# Minibinder mutations against an Actinomycetes glutamine cyclotransferase

Target, glutamine cyclotransferase from Actinomycetes (possibly a single domain): MFERVRRAAGAVLAAALLLASRPPADRAPDDPAGRAMGGRQAAAHRVEHLRVKVLKTLPHDPQAFTQGLEMAGATLYESTGLSGASSVRAGPPGQPPAARVALSAPLFGEGITVLGRTLWQLTWRNRTAIERDAKTLAELRRVPYADDGWGVCLQRARHRLVTSDGSSRLTFRDPRSLAKTGEVAVTEEGRPVTELNELECVGAAVYANVLPTDRIVRIDPATGAVTASIDASGLLRDDERVPGATLNGIAAVPGTDQFLITGKFWPRMFRVALVPA

Starting binder: MEKITRVVVFPTPLGDDPSVKVLLALVYDEDNPNKPVGVFKFKKDATEEEIREFLKKQIIKGFDFDNVEFVD

Structure prediction before any mutation:
């Protein structure tokens, strides 16, 4: 099971001419209530420094090359990559999945986000995105997807998707068509943050893994500013650190301020709170 | 054009029992040293020579398979 070393799509270099930038429209508004609380809001602060506090450890499939992770209700959805080994899975966290679908080579599974009865699964280098039934994971349709798919999440209140591609940009998209509607450059104290990977949308914020680091960044998508740097280092034992086993996968736990986080080839997944570093 | 730049082979657990292992071969190309493009699986008892010979049949580009990295 191996993807060809050459891209099957061929003329990928010509597609860059189709990317007309829109101004970032319909930015998630900053919450004015933070200002009303006496003006000590962190809006003037540069970057908040947080760390993960492990509350619970769960099993994770050590064969899973995690590229997308999201909870919807009590169901955990996971998209895995590597051509020939890609999958999509759904079930209770830390248990064998109740539904699982393999992707045929050369498809490389990437980010995943749930839109009620359906979900999107992005792909890398395959120039396609897959819409699936959220219960069965059965493929419903494919749409052309000109960019490399990395992360994706839904800003429900904004009725838009946020996607990453390993650059320092987040792209905003129509949730039905995937058409680009805007973008924002992501910076931390004025410096670009590249390799933006798996994404999780929580309220007005976007959380991102940064390949290949043990950092998670919280981003204000209205400005592209990193508002928090989250240290997730030290979670694996030394004997669990296999090649390619990078931190990837962030799922908000519904009804809480907690997250599930994991990584590629990780034998464990962690339920965490974010606390001051 | 994406040339193969690294192949690394290592043991990893097959499932919940960490003593039951498989060998994985991760394949990287020149696009991103942090993002492998593919994987092959081998039985734990596959020899280095068996792995190299198999990979030679799967990868046509001019990678020197003497440079396959085997990690314990």
């Amino acid at each position: 099971m191996f993807e060809r070393v050459r891209r099957a799509a061929g003329a990928v270099l010509a597609a860059a001419l189709l990317l007309a930038s829109r101004p970032p429209a319909d930015r998630a508004p900053d919450d004015p209530a933070g200002r009303a609380m006496g003006g000590r809001q962190a809006a003037a602060h540069r970057v908040e420094h947080l760390r993960v506090k492990v509350l619970k450890t769960l099993p994770h499939d050590p064969q899973a090359f995690t590229q997308g992770l999201e909870m919807a209700g009590a169901t955990l959805y996971e998209s895995t990559g590597l051509s020939g080994a890609s999958s999509v899975r759904a079930g209770p966290p830390g248990q064998p999945p109740a539904a699982r679908v393999a992707l045929s080579a050369p498809l490389f599974g990437e980010g995943i986000t749930v839109l009620g009865r359906t979900l999107w699964q992005l792909t890398w280098r395959n120039r396609t995105a897959i819409e699936r039934d959220a219960k069965t994971l059965a493929e419903l349709r494919r749409v052309p997807y000109a960019d490399d798919g990395w992360g994706v999440c839904l800003q429900r209140a904004r009725h838009r998707l946020v996607t990453s591609d390993g650059s320092s940009r987040l792209t905003f998209r129509d949730p039905r068509s995937l058409a680009k509607t805007g973008e924002v450059a992501v910076t931390e104290e004025g410096r670009p943050v590249t390799e933006l990977n798996e994404l999780e949308c929580v309220g007005a914020a976007v959380y991102a893994n940064v390949l290949p680091t043990d950092r998670i960044v919280r981003i204000d998508p209205a400005t592209g500013a990193v508002t928090a740097s989250i240290d997730a280092s030290g979670l694996l034992r030394d004997d669990e650190r296999v090649p390619g086993a990078t931190l990837n996968g962030i799922a908000a736990v519904p009804g809480t301020d907690q997250f599930l986080i994991t990584g590629k080839f990780w034998p464990r997944m962690f339920r965490v709170a974010l606390v001051p570093a | 054009m994406e040339k193969i730049t690294r192949v690394v082979v290592f043991p990893t657990p097959l499932g919940d029992d960490p003593s039951v292992k498989v060998l994985l071969a991760l394949v990287y190309d020149e696009d991103n040293p942090n993002k492998p493009v593919g994987v092959f699986k081998f039985k734990k008892d596959a020899t280095e020579e068996e792995i190299r010979e198999f990979l030679k049949k799967q990868i046509i580009k001019g990678f020197d398979f003497d440079n396959v990295e085997f990690v314990d």

All structures and effects described here were predicted, and none rests on a binding measurement.

## Round 1: L14V, V27L, P36L, G38D

L14V, V27L, P36L and G38D came out far behind the starting binder in the prediction. The binder's loop residue Pro36 had rested against target Phe65 and Leu82, whereas leucine reached only Phe65, and the binder sat differently. Asp38 merely grazed the target, and positions 14 and 27 made no lasting contact. Replacing both a rigid proline and a flexible glycine may have disturbed the backbone leading into strand 3. The starting binder remained the working design.

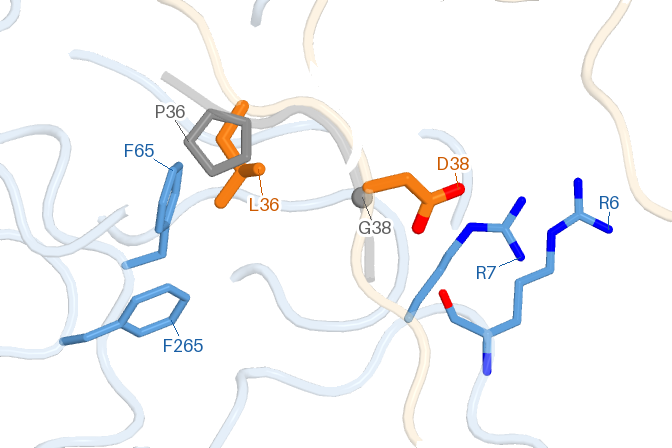
P36L and G38D near target Arg6, Arg7, Phe65 and Phe265, with the old binder laid onto the new pose (old side chains gray, new ones orange, target residues blue). Each close-up shows one of several predicted models, with close polar atoms joined by dashes; the description keeps to bonds found in a majority of the models.

## Round 2: T12I, G15S, D29E

The combination of T12I, G15S and D29E was computed to be favorable. On binder strand 1, Thr12 had only brushed target Pro62 and Gln63, but the more hydrophobic isoleucine settled against them and Phe265. Ser15 added a hydrogen bond to target Asp61, and Glu29 preserved the salt bridge to target Arg125. These gains plausibly outweighed the polar contacts that binder Asp31 and Asn32 lost as the pose shifted, though no single mutation could be credited. The variant became the working design.

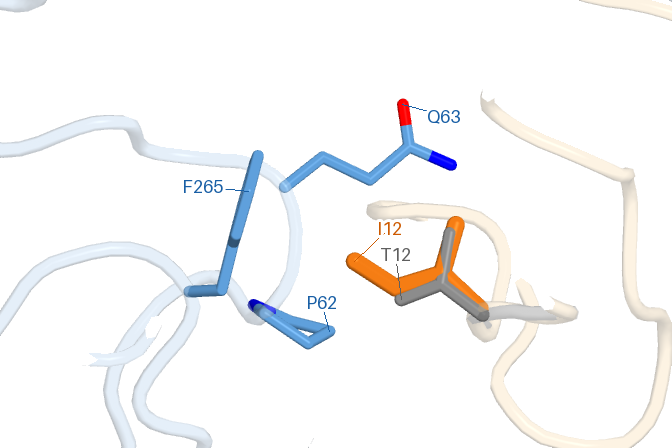
T12I with target Pro62, Gln63 and Phe265, the old binder laid onto the new pose.

## Round 3: E2M, F10I, D16S, E30D

With E2M, F10I, D16S and E30D, the binder came out behind in the prediction. Only position 10 touched the target, and isoleucine kept the phenylalanine's partners, Val242, Pro243 and Phe265. However, the binder shifted: its Val8 left target Pro243, and its Lys35 traded target Phe108 and Glu110 for Leu211 and Glu195. The smaller, branched side chain may have seated strand 1 differently. The working design was unchanged.

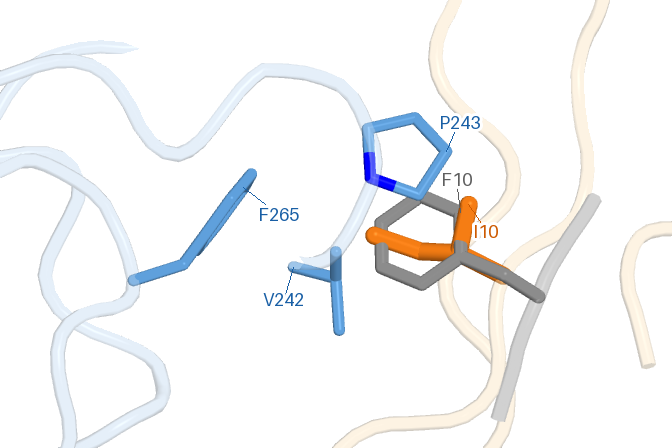
F10I beside target Val242, Pro243 and Phe265.

## Round 4: F10L, V22A, L26F, K35E

F10L, V22A, L26F and K35E were computed to be strongly unfavorable, and the binder could not be placed reliably. Its Lys35 had lain among target Phe108, Trp124 and Trp150 while pairing with Glu110. Aromatic rings and a carboxylate suit a long, positive side chain, so charge reversal was a likely problem. Binder Phe10 and Leu26, both neighbors of target Phe265, had also changed.

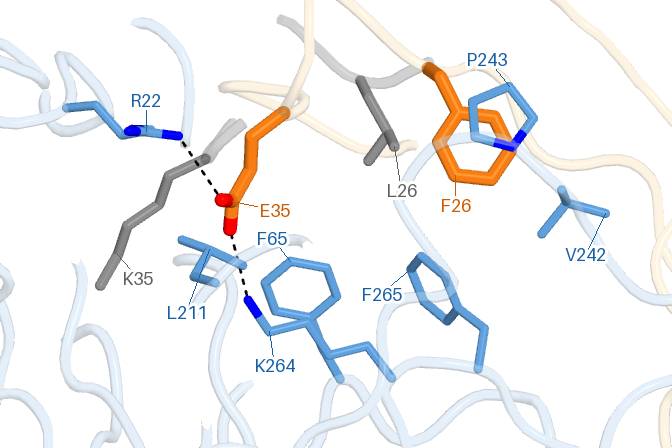
K35E and L26F with target residues including Phe65, Leu211, Lys264 and Phe265.

## Round 5: V39W, K43F, F54W, I59M

V39W, K43F, F54W and I59M came out about level with the working design in the prediction. On strand 3, Trp39 kept the valine's contact with target Leu82, reached Gly84 and Ala85, and hydrogen-bonded to the Ser83 backbone. The other mutations rearranged contacts with the target's N-terminal segment. Meanwhile, binder Phe10 lost target Phe265 and binder Lys35 lost target Phe108, perhaps cancelling the gains. None of these mutations was kept.

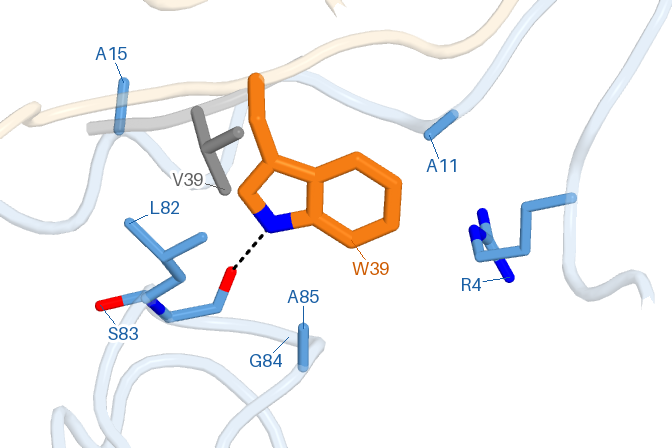
V39W beside target Leu82, Ser83, Gly84 and Ala85.

## Round 6: V8W, E29M, V37M

The prediction put the V8W, E29M and V37M variant behind the working design. Trp8 found no partner beyond target Pro243, which valine had already touched. Met37 stayed against target Trp124 and gained a backbone hydrogen bond to Ser83. Neutral Met29 gave up the salt bridge to target Arg125, a possible cost even though binder Asp31 took over that pairing.

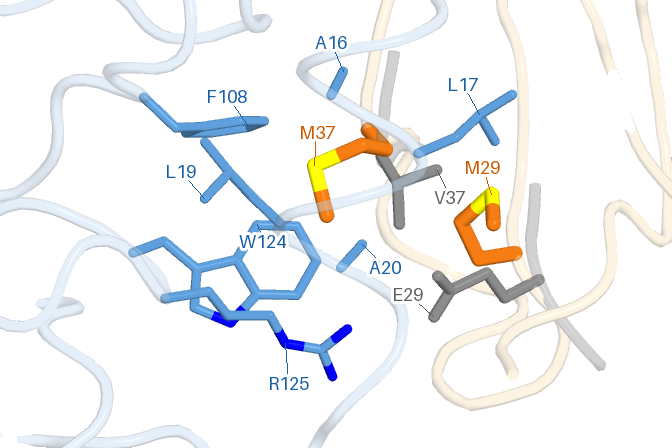
V37M and E29M with target residues including Phe108, Trp124 and Arg125.

## Round 7: F10Y, L14N, K35M, K43M

Together, F10Y, L14N, K35M and K43M were computed to be strongly unfavorable. Methionine resembles lysine in length but lacks its charge, and Met35 lost target Glu110, Phe108 and Trp150, touching only Phe65 and Trp124. Tyr10 hydrogen-bonded to the target's Pro243 backbone but left Phe265. Met43 let go of the target, as did binder Asn34. Hydrophobic length alone appeared insufficient at position 35.

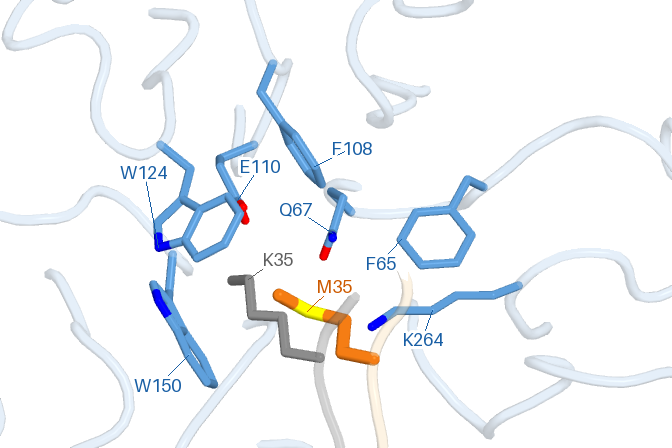
K35M among target residues including Phe108, Glu110, Trp124 and Trp150.

## Round 8: F10R, N34W, K35R, I59V

F10R, N34W, K35R and I59V left the binder far behind in the prediction. Arg35 retained the lysine's aromatic neighbors and salt bridge, but brought its positive charge close to target Lys264. Arg10 held only target Val242, probably a poor use of that nonpolar patch. Trp34 added target Thr246 to the asparagine's contacts with Leu211 and Pro212, while Val59 lost target Leu18.

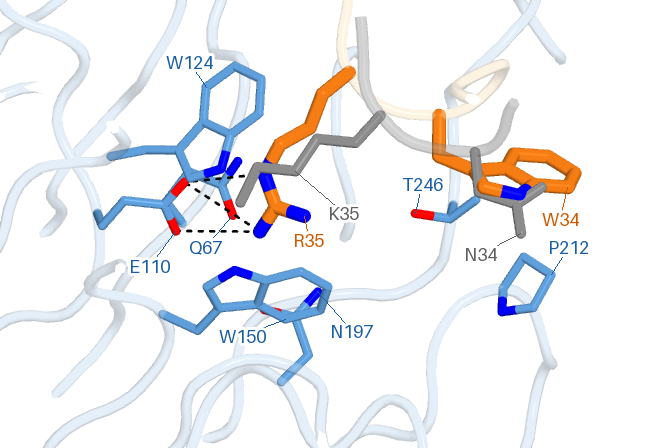
K35R and N34W with target residues including Glu110, Trp124, Trp150, Pro212 and Thr246.

## Round 9: L26D, K41M, F42E

Introducing L26D, K41M and F42E was computed to be highly unfavorable, and no dependable pose emerged. Aspartate put a charge on strand 2 where leucine had met target Phe265, and methionine removed the amine of binder Lys41, which had hydrogen-bonded to target Gln63. Binder Phe42 had hardly met the target, so any effect of glutamate there may have involved the binder's own fold.

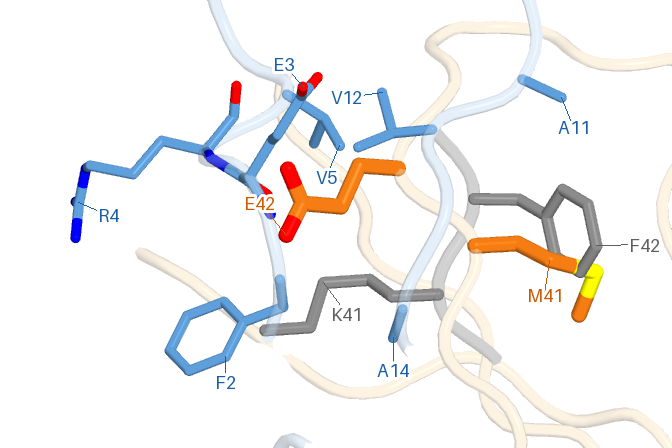
F42E and K41M laid onto the earlier pose, near target residues including Arg4, Val5 and Val12.

## Round 10: L24F, V37A, G38M, Q58K

L24F, V37A, G38M and Q58K came out ahead in the prediction. On strand 2, the larger Phe24 kept target Phe265 and added Gln63. Ala37 gave up the valine's contact with target Trp124, but the backbones of binder residues 37 and 39 both hydrogen-bonded to the target's Ser83 backbone, with Met38 leaning against that serine. Binder Leu26 also reached target Leu82. Lys58 made no lasting contact, and binder Lys41 lost its bond to target Gln63. A closer fit of strand 3 plausibly helped, and the whole set entered the working design.

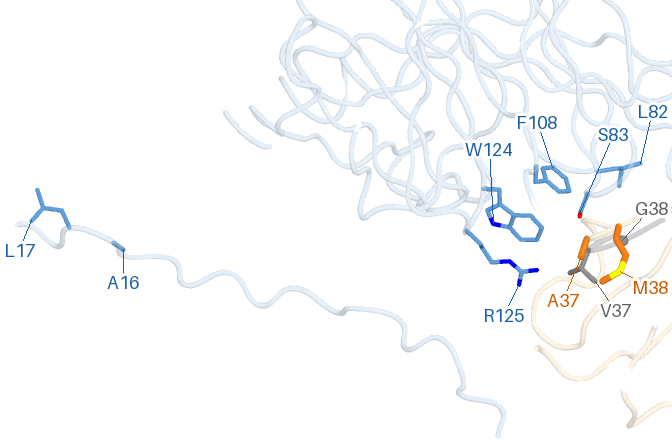
V37A and G38M with target residues including Leu82, Ser83 and Trp124.

## Round 11: I12Y, S15D, E29R, A37R

Against the updated working design, I12Y, S15D, E29R and A37R were computed to be strongly unfavorable. Attractive pairings gave way to like charges, with Asp15 near target Asp61 and Arg29 near target Arg125. Tyr12 and Arg37 made new hydrogen bonds to the target backbone, and Arg37 lay against target Phe108 and Trp124. These apparently failed to offset the repulsion and the hydrophobic contacts lost by binder Phe10, Pro13 and Leu26.

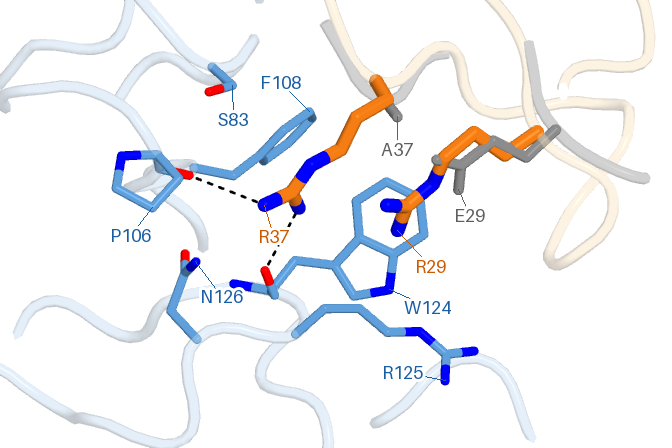
A37R and E29R with target residues including Ser83, Phe108, Trp124 and Arg125.

## Round 12: F10Y, L26Q, E29S, K35L

The variant carrying F10Y, L26Q, E29S and K35L came out far behind in the prediction, with its placement uncertain. It removed the charges that had paired with target Arg125 and Glu110, and added polar groups at both positions 10 and 26, beside target Phe265. With so much altered, the loss could not be assigned to one mutation.

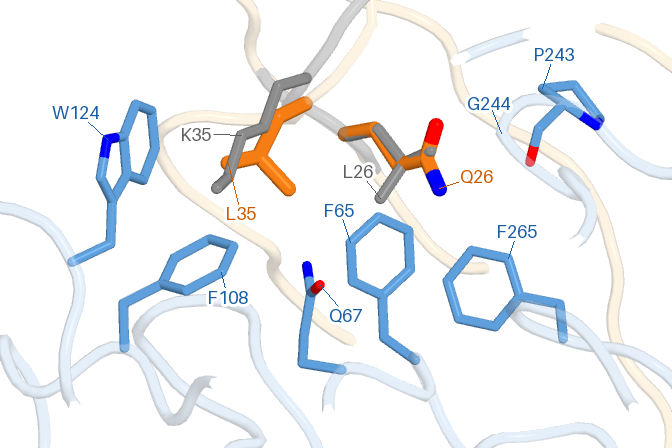
K35L and L26Q laid onto the earlier pose, with target residues including Phe108, Trp124 and Phe265.

## Round 13: L26M, E29Q, K35Y

L26M, E29Q and K35Y were computed to be unfavorable. Tyr35 made no steady contact, suggesting that another ring could not stand in for a cation among the target's aromatics. Neighboring binder Asn34 also lost its contacts. Gln29 dropped the salt bridge to target Arg125, which binder Asp31 again picked up, and Met26 kept target Phe265 while exchanging Leu82 for Pro243.

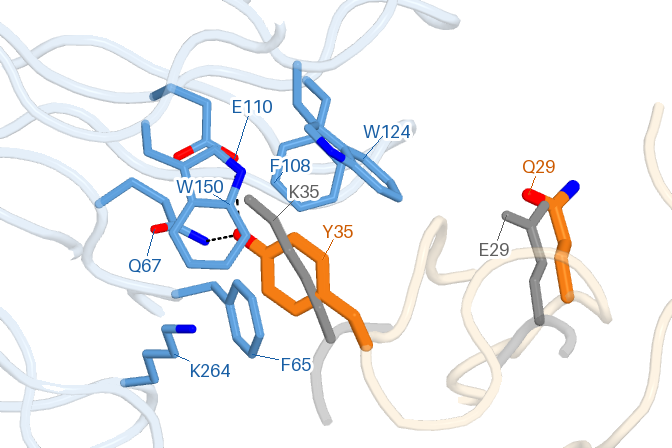
K35Y and E29Q with target residues including Phe108, Glu110, Trp124 and Trp150.

## Round 14: E2R, F24E, K35L, V39A

With E2R, F24E, K35L and V39A, the binder fell far behind in the prediction and had no trustworthy pose. Leu35 could not pair with target Glu110, Glu24 replaced a ring beside target Phe265 with a charge, and Ala39 offered less surface to target Leu82. Any of these could have contributed, while position 2 had been only marginally in contact.

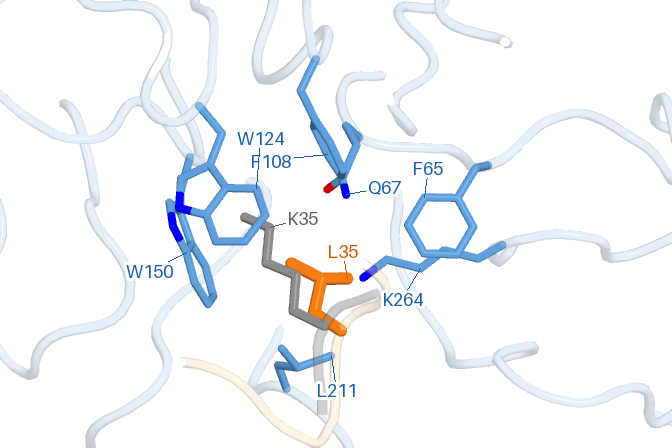
K35L laid onto the earlier pose, with target residues including Phe108, Trp124 and Trp150.

## Round 15: F10L, P11Q, K35E, P36K

The set F10L, P11Q, K35E and P36K was computed to be highly unfavorable, again without a reliable pose. It repeated the smaller residue at position 10 and the charge reversal at 35 from round 4. Lysine next door did not rescue the design, and it replaced the proline that had fitted against target Phe65 and Leu82.

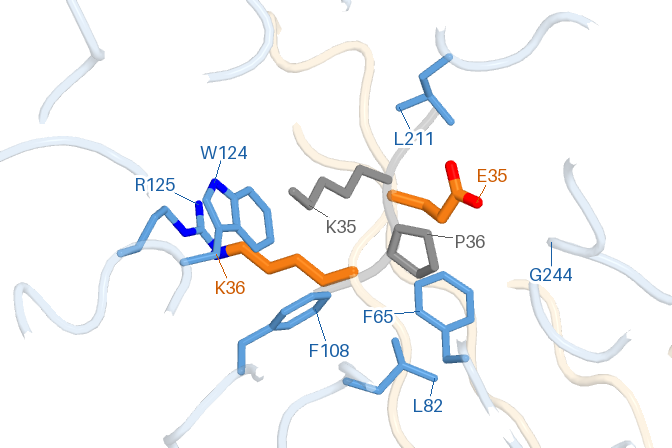
K35E and P36K laid onto the earlier pose, with target residues including Phe65, Leu82 and Trp124.

## Round 16: F10M, P11I, I12Y, D31I

F10M, P11I, I12Y and D31I came out far behind in the prediction, and the binder's position was unresolved. Its Asp31 had made no steady contact, but the other mutations rewrote the stretch of strand 1 that covered target Pro62, Gln63, Val242, Pro243 and Phe265. Since the replacements were largely hydrophobic, shape and backbone rigidity may have mattered there as well.

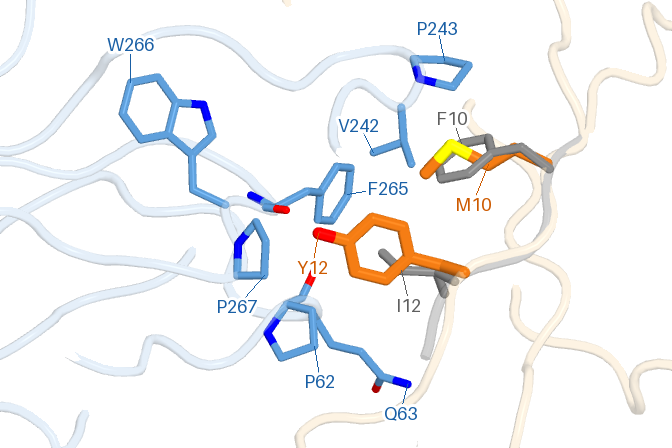
I12Y and F10M laid onto the earlier pose, with target residues including Pro62, Val242 and Phe265.

## Round 17: F10S, L26I, E29D, P36F

Combining F10S, L26I, E29D and P36F was computed to be strongly unfavorable and yielded no credible placement. Asp29 had paired with target Arg125 in the starting binder, making it a less likely cause. More plausible were the loss of the ring at position 10 and the altered shapes at 26 and 36, both of which had touched target Leu82.

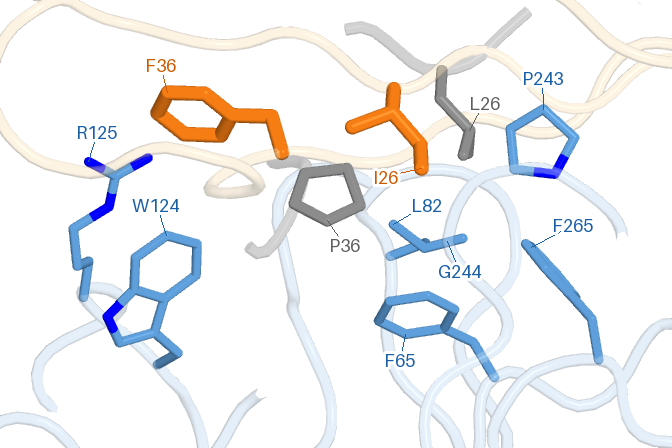
P36F and L26I laid onto the earlier pose, with target residues including Phe65, Leu82 and Phe265.

## The resulting design

The best design came from round 10 and carried T12I, G15S, L24F, D29E, V37A, G38M and Q58K. It came out ahead of the starting binder in the prediction, with a confidently modelled interface.

Its sequence: MEKITRVVVFPIPLSDDPSVKVLFALVYEEDNPNKPAMVFKFKKDATEEEIREFLKKKIIKGFDFDNVEFVD

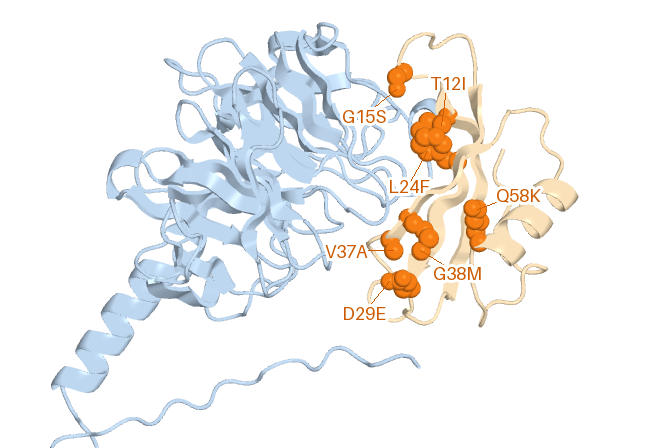
The whole complex, with the target pale blue, the binder pale orange and side chains that differ from the start as orange spheres.

## What this target wants from a binder

Because mutations always came in groups, the preferences at individual positions are inferences.

The predictions favored a hydrophobic binder face around target Phe265, formed by Phe10, Ile12, Phe24 and Leu26, with Val8 and Pro13 extending it to target Pro243 and Pro62. They also favored binder Lys35 among target Phe108, Trp124 and Trp150, paired with Glu110, and binder Pro36 against target Phe65 and Leu82. Every variant that replaced Phe10, Leu26, Lys35 or Pro36 came out behind, even with arginine at 35.

At the edges, the predictions favored an acidic residue at binder position 29 for target Arg125 and a small, neutral hydrogen-bonding residue at 15 for target Asp61. Binder Ala37, Met38 and Val39 suited backbone pairing with target Ser83, although position 39 also accommodated tryptophan.

The changes to avoid, by these predictions, were charged or polar groups in the hydrophobic face, loss of the lysine at 35, and like charges facing target Asp61 or Arg125. Extra contacts from bulky side chains brought no predicted gain when established contacts were lost alongside them.